# A nanobody against a Pseudomonas DUF1508 domain-containing protein

The surface this nanobody covers on its target, a DUF1508 domain-containing protein from Pseudomonas, is assembled from strands, loops and helical segments. It presents aromatic rings alongside acidic and basic side chains. All structures and binding effects described here are computational predictions, with no experimental measurement behind them.

Target sequence: MSATSRECVVKFDGAGFFTNTVKGKRASCTWSDQIAAQRLADRLFGEGQGVIAKLPAQPGDKANYIESRWSLSGGRDV

Starting nanobody sequence: EVQLVESGGGLVQPGGSLRLSCVGSGRNFNSYTVGWYRQAPGQEPEFLARIRDDGVINYADSVKGRFTISRDLAKSTVYLQMDYLKPEDTAVYYCNASSPLVEGPAWGQGTQVTVSS

The two are predicted to dock like this:
């Protein structure tokens, strides 16, 4: 397990996908929740260095407009 | 596992209408959220409309009032009715389907819409 692994959620806000704030950063994409998560991972760990993996949905996600959940890691500590 | 086929595109004059169809196959397509996007050459995809299995609908401001998304569960089909079409609506139109139970959305291969005099 990486000591620098982080998690995020991606929500749909009616016009696009956006992440919650993680370590003071966030990201968005109008057409893809996966791209939003990838952009956040790159902002946290360096451009082109972010690694994402999809996490299982949690109860209540649909009602709260949570599209997906992701683990975020990278090749270097931040 | 889910496969999508878009249809209904074509050449239309400004002010005209088209109805696009997104036919889904595979298990539980009716439980998927379905969205419509378009992409013009040299641009990133643009969100247009989205319908959840519980009936929640969202539209991009750029198409609100002209485009209508709807879903026919019996036919496993999601429609995009496009009215008052303009030359700037010319693009390849894609549908996608997503579910929290399946990794990554499924995308169709697209249908061309051309609005020209």
């Amino acid at each position: 397990m990486s000591a620098t692994s982080r998690e995020c959620v991606v929500k749909f806000d009616g016009a696009g996908f956006f992440t919650n704030t993680v370590k003071g950063k966030r990201a968005s994409c109008t057409w893809s929740d996966q791209i939003a998560a990838q952009r956040l991972a790159d902002r946290l760990f360096g451009e082109g260095q972010g690694v994402i993996a999809k996490l299982p949905a949690q109860p209540g996600d649909k009602a709260n407009y949570i599209e997906s959940r992701w683990s975020l890691s990278g090749g270097r500590d931040v | 596992e889910v496969q999508l086929v878009e249809s209904g595109g074509g050449l239309v004059q400004p002010g005209g209408s088209l109805r696009l169809s997104c036919v889904g196959s595979g298990r539980n397509f009716n439980s998927y959220t379905v969205g419509w996007y378009r992409q013009a050459p040299g641009q990133e995809p643009e969100f247009l409309a989205r319908i959840r299995d519980d009936g929640v609908i969202n539209y991009a401001d750029s198409v609100k009032g002209r485009f209508t998304i709807s879903r026919d569960l019996a036919k496993s089909t999601v429609y995009l009715q496009m009215d008052y079409l303009k030359p700037e609506d010319t693009a390849v139109y894609y549908c996608n389907a997503s579910s929290p139970l399946v990794e990554g959305p499924a995308w169709g291969q697209g249908t061309q819409v051309t609005v020209s005099s």

Residues are numbered sequentially along each chain, not by an antibody scheme. At the outset, the binder's framework rests against target W31, F12 and A15. Its CDR2 loop meets target F12, G14, K62 and E67, while CDR3 reaches K54 and E67. Each mutant is built on, and compared with, the best design so far, called the working design.

## V56W

Binder V56, in CDR2, only grazes target Y65. In simulations of the complex, the V56W mutant is predicted to bind less favorably than the starting design, which is kept. The model cannot place the mutant with confidence, so no contacts explain why a larger ring near Y65 fails to help.

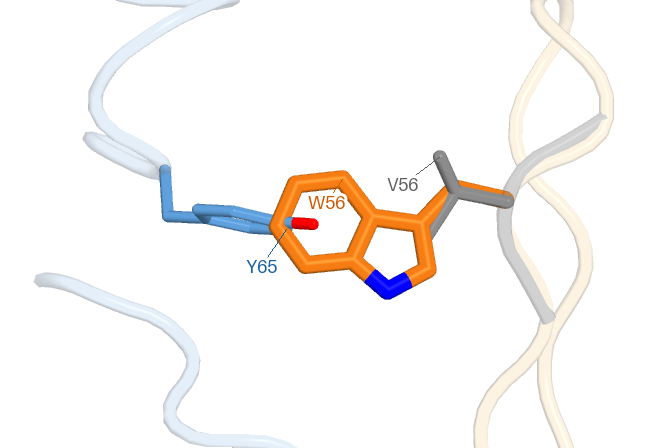
V56W overlaid on the earlier pose near target Y65, with the old side chain in gray, the new one in orange and target residues in blue. Throughout, dashed lines are the polar contacts of just the one model drawn; the description keeps to bonds found in a majority of the models.

## V56W + L101Y

Here the substitution of V56, beside target Y65, is paired with one at CDR3 L101, which has no steady contact. The binder is now predicted to bind more readily, and this mutant becomes the working design.

W56 packs against target F12 and Y65, as suits a broad aromatic ring, while Y101 just brushes K54. Since tryptophan alone was unfavorable, L101Y makes the difference in this background, though its faint contact does not show how. Whether it would help without W56 is untested.

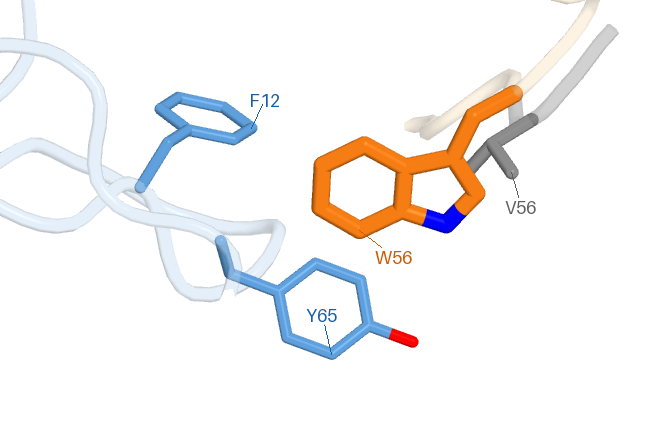
V56W with target F12 and Y65.

## R50K

Binder R50, in CDR2, lies against target F12 and F17 and forms a salt bridge with E67. Given R50K, the model expects greatly diminished binding, and arginine stays.

No reliable pose emerges. Lysine keeps the charge, so charge alone appears insufficient. Arginine's flat guanidinium group can lie against aromatic rings while hydrogen bonding to a carboxylate, a combination that lysine probably reproduces poorly.

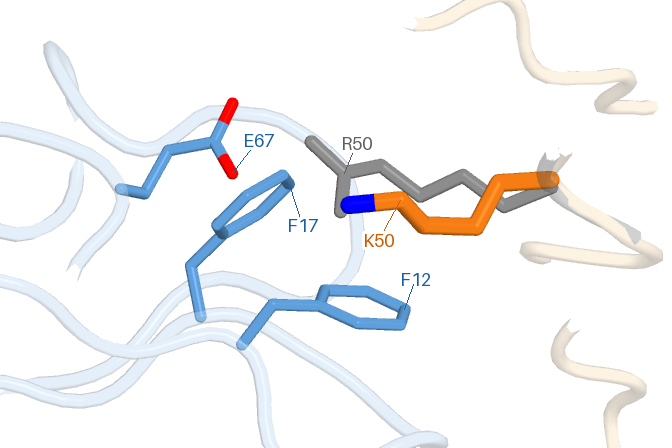
R50K overlaid on the earlier pose, with target F12, F17 and E67.

## R50Y + W56M + N58A

These CDR2 residues all touch target F12. In addition, R50 contacts F17 and E67, W56 contacts Y65, and N58 contacts G14. Once the substitutions are made, the predicted grip is far looser, and the working design stands.

The mutant's position is uncertain. Tyrosine cannot form the salt bridge, and methionine and alanine offer less packing surface, but their separate costs are unknown.

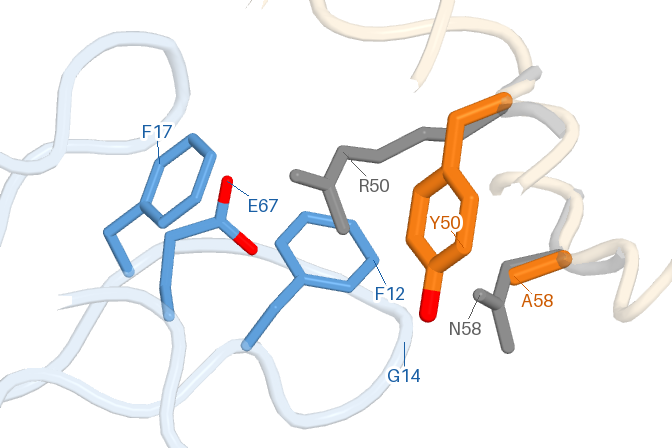
R50Y and N58A overlaid on the earlier pose, with target F12, G14, F17 and E67.

## R50G + Y59N + S99A

Binder R50 spans target F12, F17 and E67, CDR2 Y59 skims G14, and CDR3 S99 hydrogen bonds to K54 through its backbone. In simulations, this mutant is predicted to bind much less favorably, and it is set aside.

It has no dependable pose. Losing the whole arginine side chain is a plausible cause, in line with R50K, although the other substitutions may contribute.

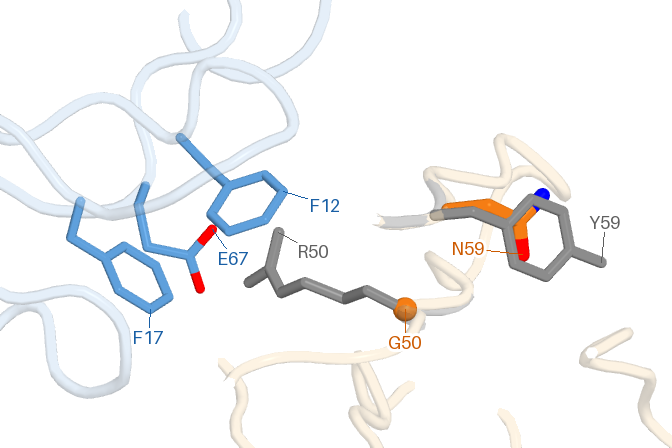
R50G and Y59N overlaid on the earlier pose, with target F12, F17 and E67.

## D54G + Y59D + S98V

In CDR2, binder D54 and Y59 lightly touch target K62 and G14, respectively. In CDR3, S98 hydrogen bonds to target E67. With these substitutions, the binder is predicted to bind far less readily, and none is kept.

The model settles on no clear arrangement. Valine has no polar group to offer E67, which may matter, but this mutant does not isolate it.

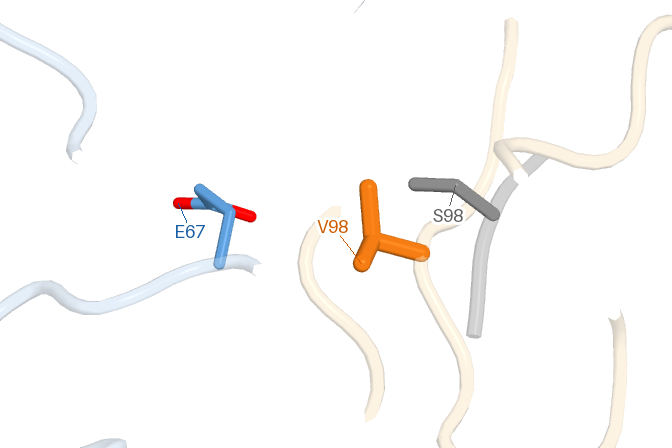
S98V with target E67.

## P100R

Binder P100, in CDR3, makes glancing contact with target K54, A57 and E67. Given P100R, expected binding falls sharply, so proline remains.

There is no trustworthy pose, and such light contacts do not explain the loss. Proline may hold the loop in a useful shape, or a long cation may fit badly near K54.

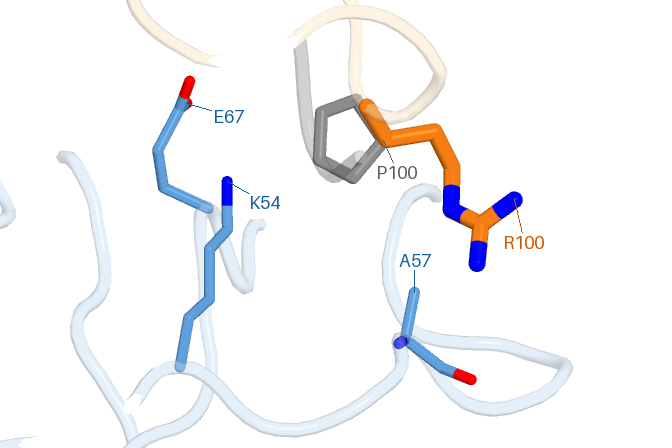
P100R with target K54, A57 and E67.

## D53E + S99R + V102F

Binder D53, in CDR2, forms a salt bridge with target K62, while the backbones of CDR3 S99 and V102 hydrogen bond to K54. Once all three are replaced, the modelled grip is much looser, and the working design is unchanged.

The complex is not confidently predicted. Glutamate keeps the charge but alters its reach, and the bulkier CDR3 side chains could displace the backbone from K54. Either effect might be responsible.

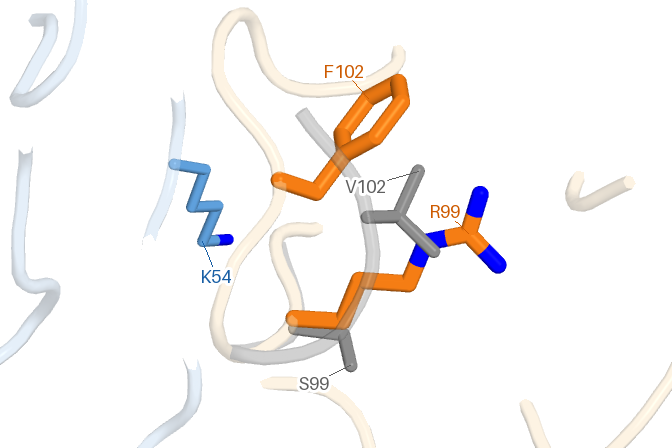
S99R and V102F overlaid on the earlier pose, with target K54.

## S98R

Binder S98 hydrogen bonds to target E67 from CDR3. In simulations, the S98R mutant is predicted to bind more favorably, and it becomes the working design.

R98 forms salt bridges with target D33 and E67 and packs against F17, which binder R50 no longer touches. The likely advantage is reach combined with charge: arginine spans acidic groups that serine cannot, while offering a flat surface to the nearby ring.

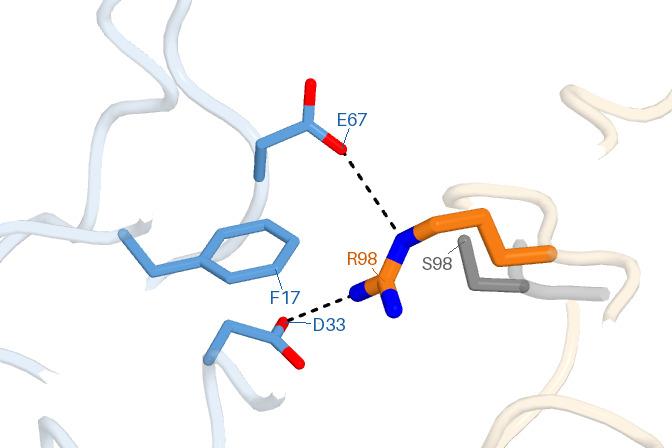
S98R with target F17, D33 and E67.

## N58S

Binder N58, in CDR2, rests on target F12 and G14. Carrying N58S, the binder is predicted to bind less readily, and the substitution is not adopted here.

Serine only brushes the same residues. Glycine has no side chain to fill a gap, so shortening the residue opposite G14 probably leaves this patch less snug.

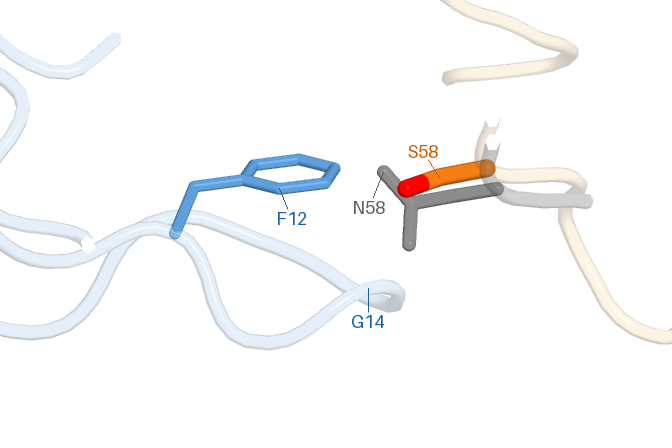
N58S with target F12 and G14.

## R98L

Binder R98 contacts target F17 and pairs with D33 and E67. Given R98L, the model expects severely diminished binding, so arginine is retained.

No convincing pose is found. Leucine might suit a phenylalanine neighbor, but it leaves the carboxylates without this partner. With arginine favored over serine and the valine-containing mutant also faring badly, the position appears to need polarity, preferably a positive charge.

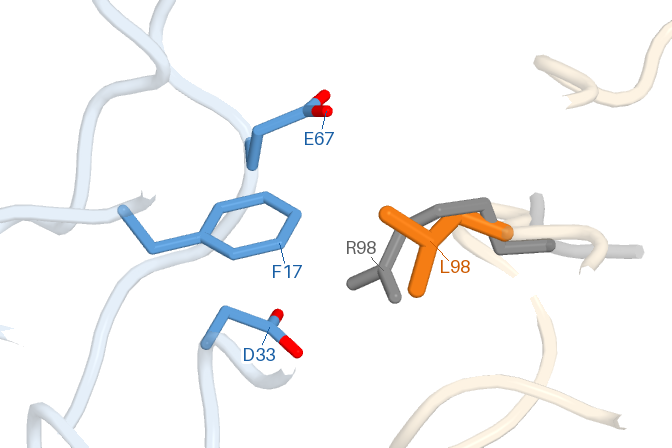
R98L with target F17, D33 and E67.

## D53R

Binder D53 makes a salt bridge from CDR2 to target K62. Once D53R is made, the binder is predicted to grip far more loosely, and aspartate stays.

The mutant cannot be placed reliably. Reversing the charge would turn attraction to K62 into repulsion, close to binder R52, which is also positive.

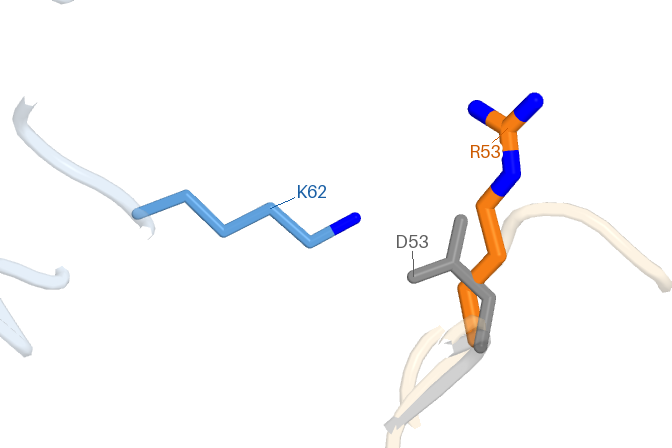
D53R overlaid on the earlier pose, with target K62.

## D53Y + D54L

Both binder aspartates meet target K62, D53 through its salt bridge and D54 through packing. In simulations, this mutant is predicted to bind far less favorably, and it is dropped.

Its pose is unresolved. Tyrosine and leucine could touch the hydrocarbon part of lysine, but neither balances its charge. The loss of acidity is a likely cause, though the substitutions cannot be judged separately.

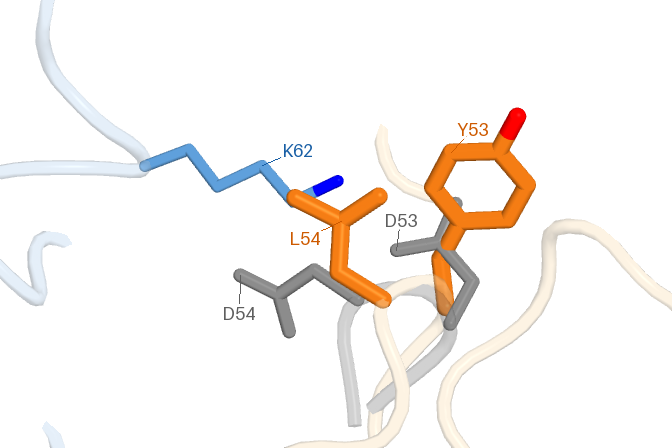
D53Y and D54L overlaid on the earlier pose, with target K62.

## R52G + D53S + D54G

This CDR2 stretch gathers around target K62. Binder R52 packs against it and hydrogen bonds to its backbone despite their like charges, D53 pairs with its side chain, and D54 lies alongside. With all three shortened, the binder is expected to bind much less readily, and the working design holds.

The model gives no firm placement. The substitutions strip away most of the groups that meet K62, and the glycines may also loosen the loop.

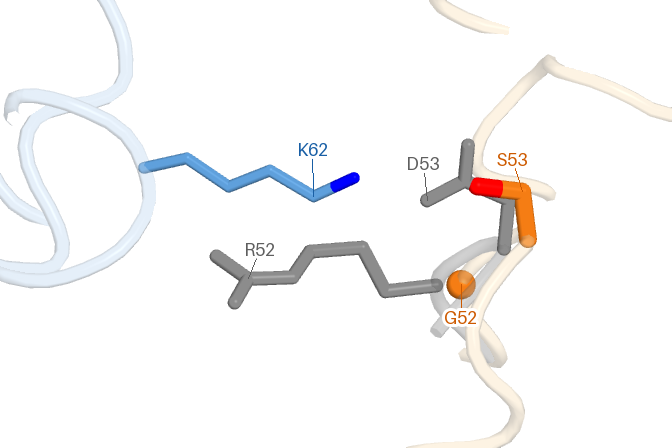
R52G and D53S overlaid on the earlier pose, with target K62.

## R52N

Binder R52 packs on target K62 and hydrogen bonds to its backbone, bringing positive charges close together. Given R52N alone, the model expects greatly diminished binding, and R52 is kept.

Again the pose is uncertain. Asparagine removes the like charge, but is probably too short to preserve the packing and hydrogen bond. An apparently awkward charge pair can belong to a useful contact.

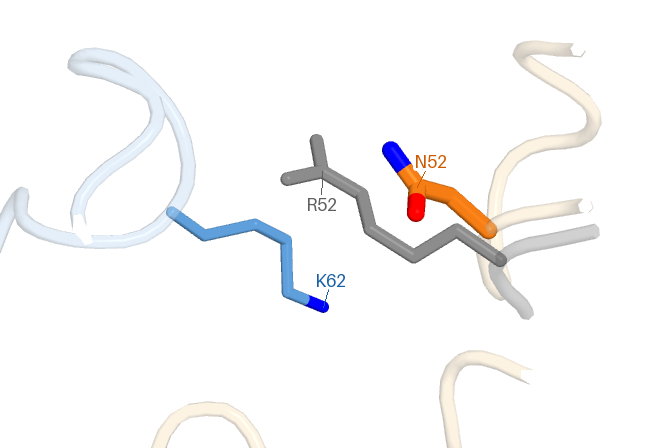
R52N with target K62.

## S99N

In the working design, CDR3 S99 now only grazes target K54. Once S99N is made, the predicted grip is tighter, and the mutant becomes the working design.

N99 itself has no steady target contact. Elsewhere, the backbone of binder S31 in CDR1 gains a hydrogen bond to target K62, P100 packs on K62, and R52 packs on Y65, while binder D54 loses its packing on K62. The benefit seems indirect, perhaps a change in how the loops settle.

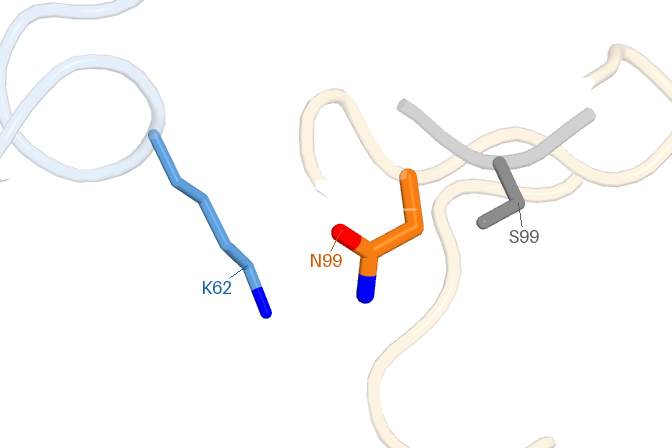
S99N with target K62.

## N58S + E103Y + G104P

Binder N58 rests on target F12 and G14. In CDR3, E103 has no steady contact and G104 skims target K54. In simulations, this mutant is predicted to bind more favorably, and all three substitutions are carried forward.

Y103 hydrogen bonds to target D33 and packs against D33, K54 and W70. S58 keeps contact with G14, and P104 has no steady partner. Tyrosine is a plausible source of the gain, since its ring suits tryptophan and the lysine chain while its hydroxyl suits aspartate. Proline might also stiffen the loop. Neither is tested alone, and N58S was unfavorable by itself in an earlier background.

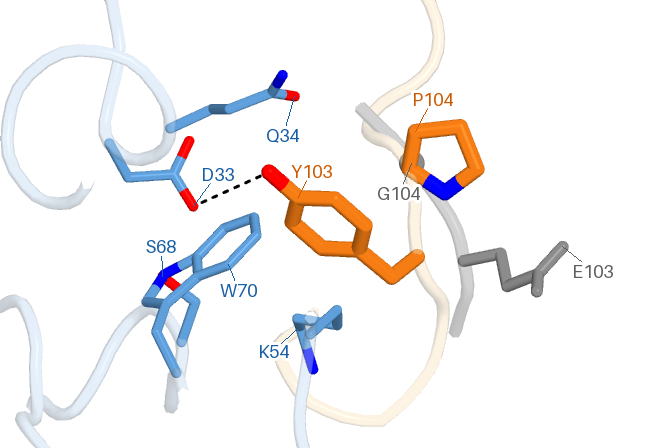
E103Y and G104P with target D33, Q34, K54, S68 and W70.

## The resulting design

The best design overall carries V56W + N58S + S98R + S99N + L101Y + E103Y + G104P. It is predicted to bind far better than the starting nanobody, with a confidently modelled interface.

Final nanobody sequence: EVQLVESGGGLVQPGGSLRLSCVGSGRNFNSYTVGWYRQAPGQEPEFLARIRDDGWISYADSVKGRFTISRDLAKSTVYLQMDYLKPEDTAVYYCNARNPYVYPPAWGQGTQVTVSS

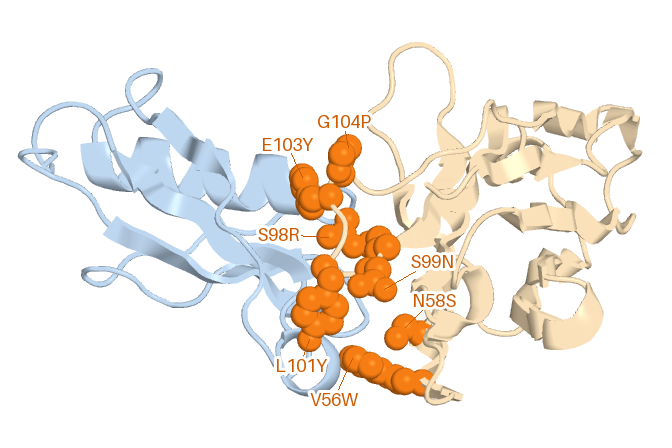
The whole final complex, with the target in pale blue, the binder in pale orange and side chains that differ from the start as orange spheres.

## What this target wants from a binder

The predictions favor arginine at binder positions 50 and 98, where acidic and aromatic target residues lie together. R50 joins F12 and E67, and R98 joins F17, D33 and E67. Lysine at 50 and leucine at 98 are poor replacements.

Around target K62, they favor a long hydrogen bond donor at 52, an acid at 53 and proline at 100. Aromatic residues extend the interface in the final model, though their individual shares are less certain. W56 packs on target Y65, Y101 packs on A57 and K62 and hydrogen bonds to the backbone from G60 to K62, and Y103 meets D33, K54 and W70. Asparagine at 99 appears to help indirectly. Framework Y37, E44 and P45 cover target W31, and F47 covers F12 and A15, but these positions are never varied.

The predictions argue against shortening R52, removing the positive charge opposite E67, and placing arginine at 53 or 100. They also caution against judging a substitution outside its context: V56W and N58S are each unfavorable alone, yet both belong to the design with the best predicted binding.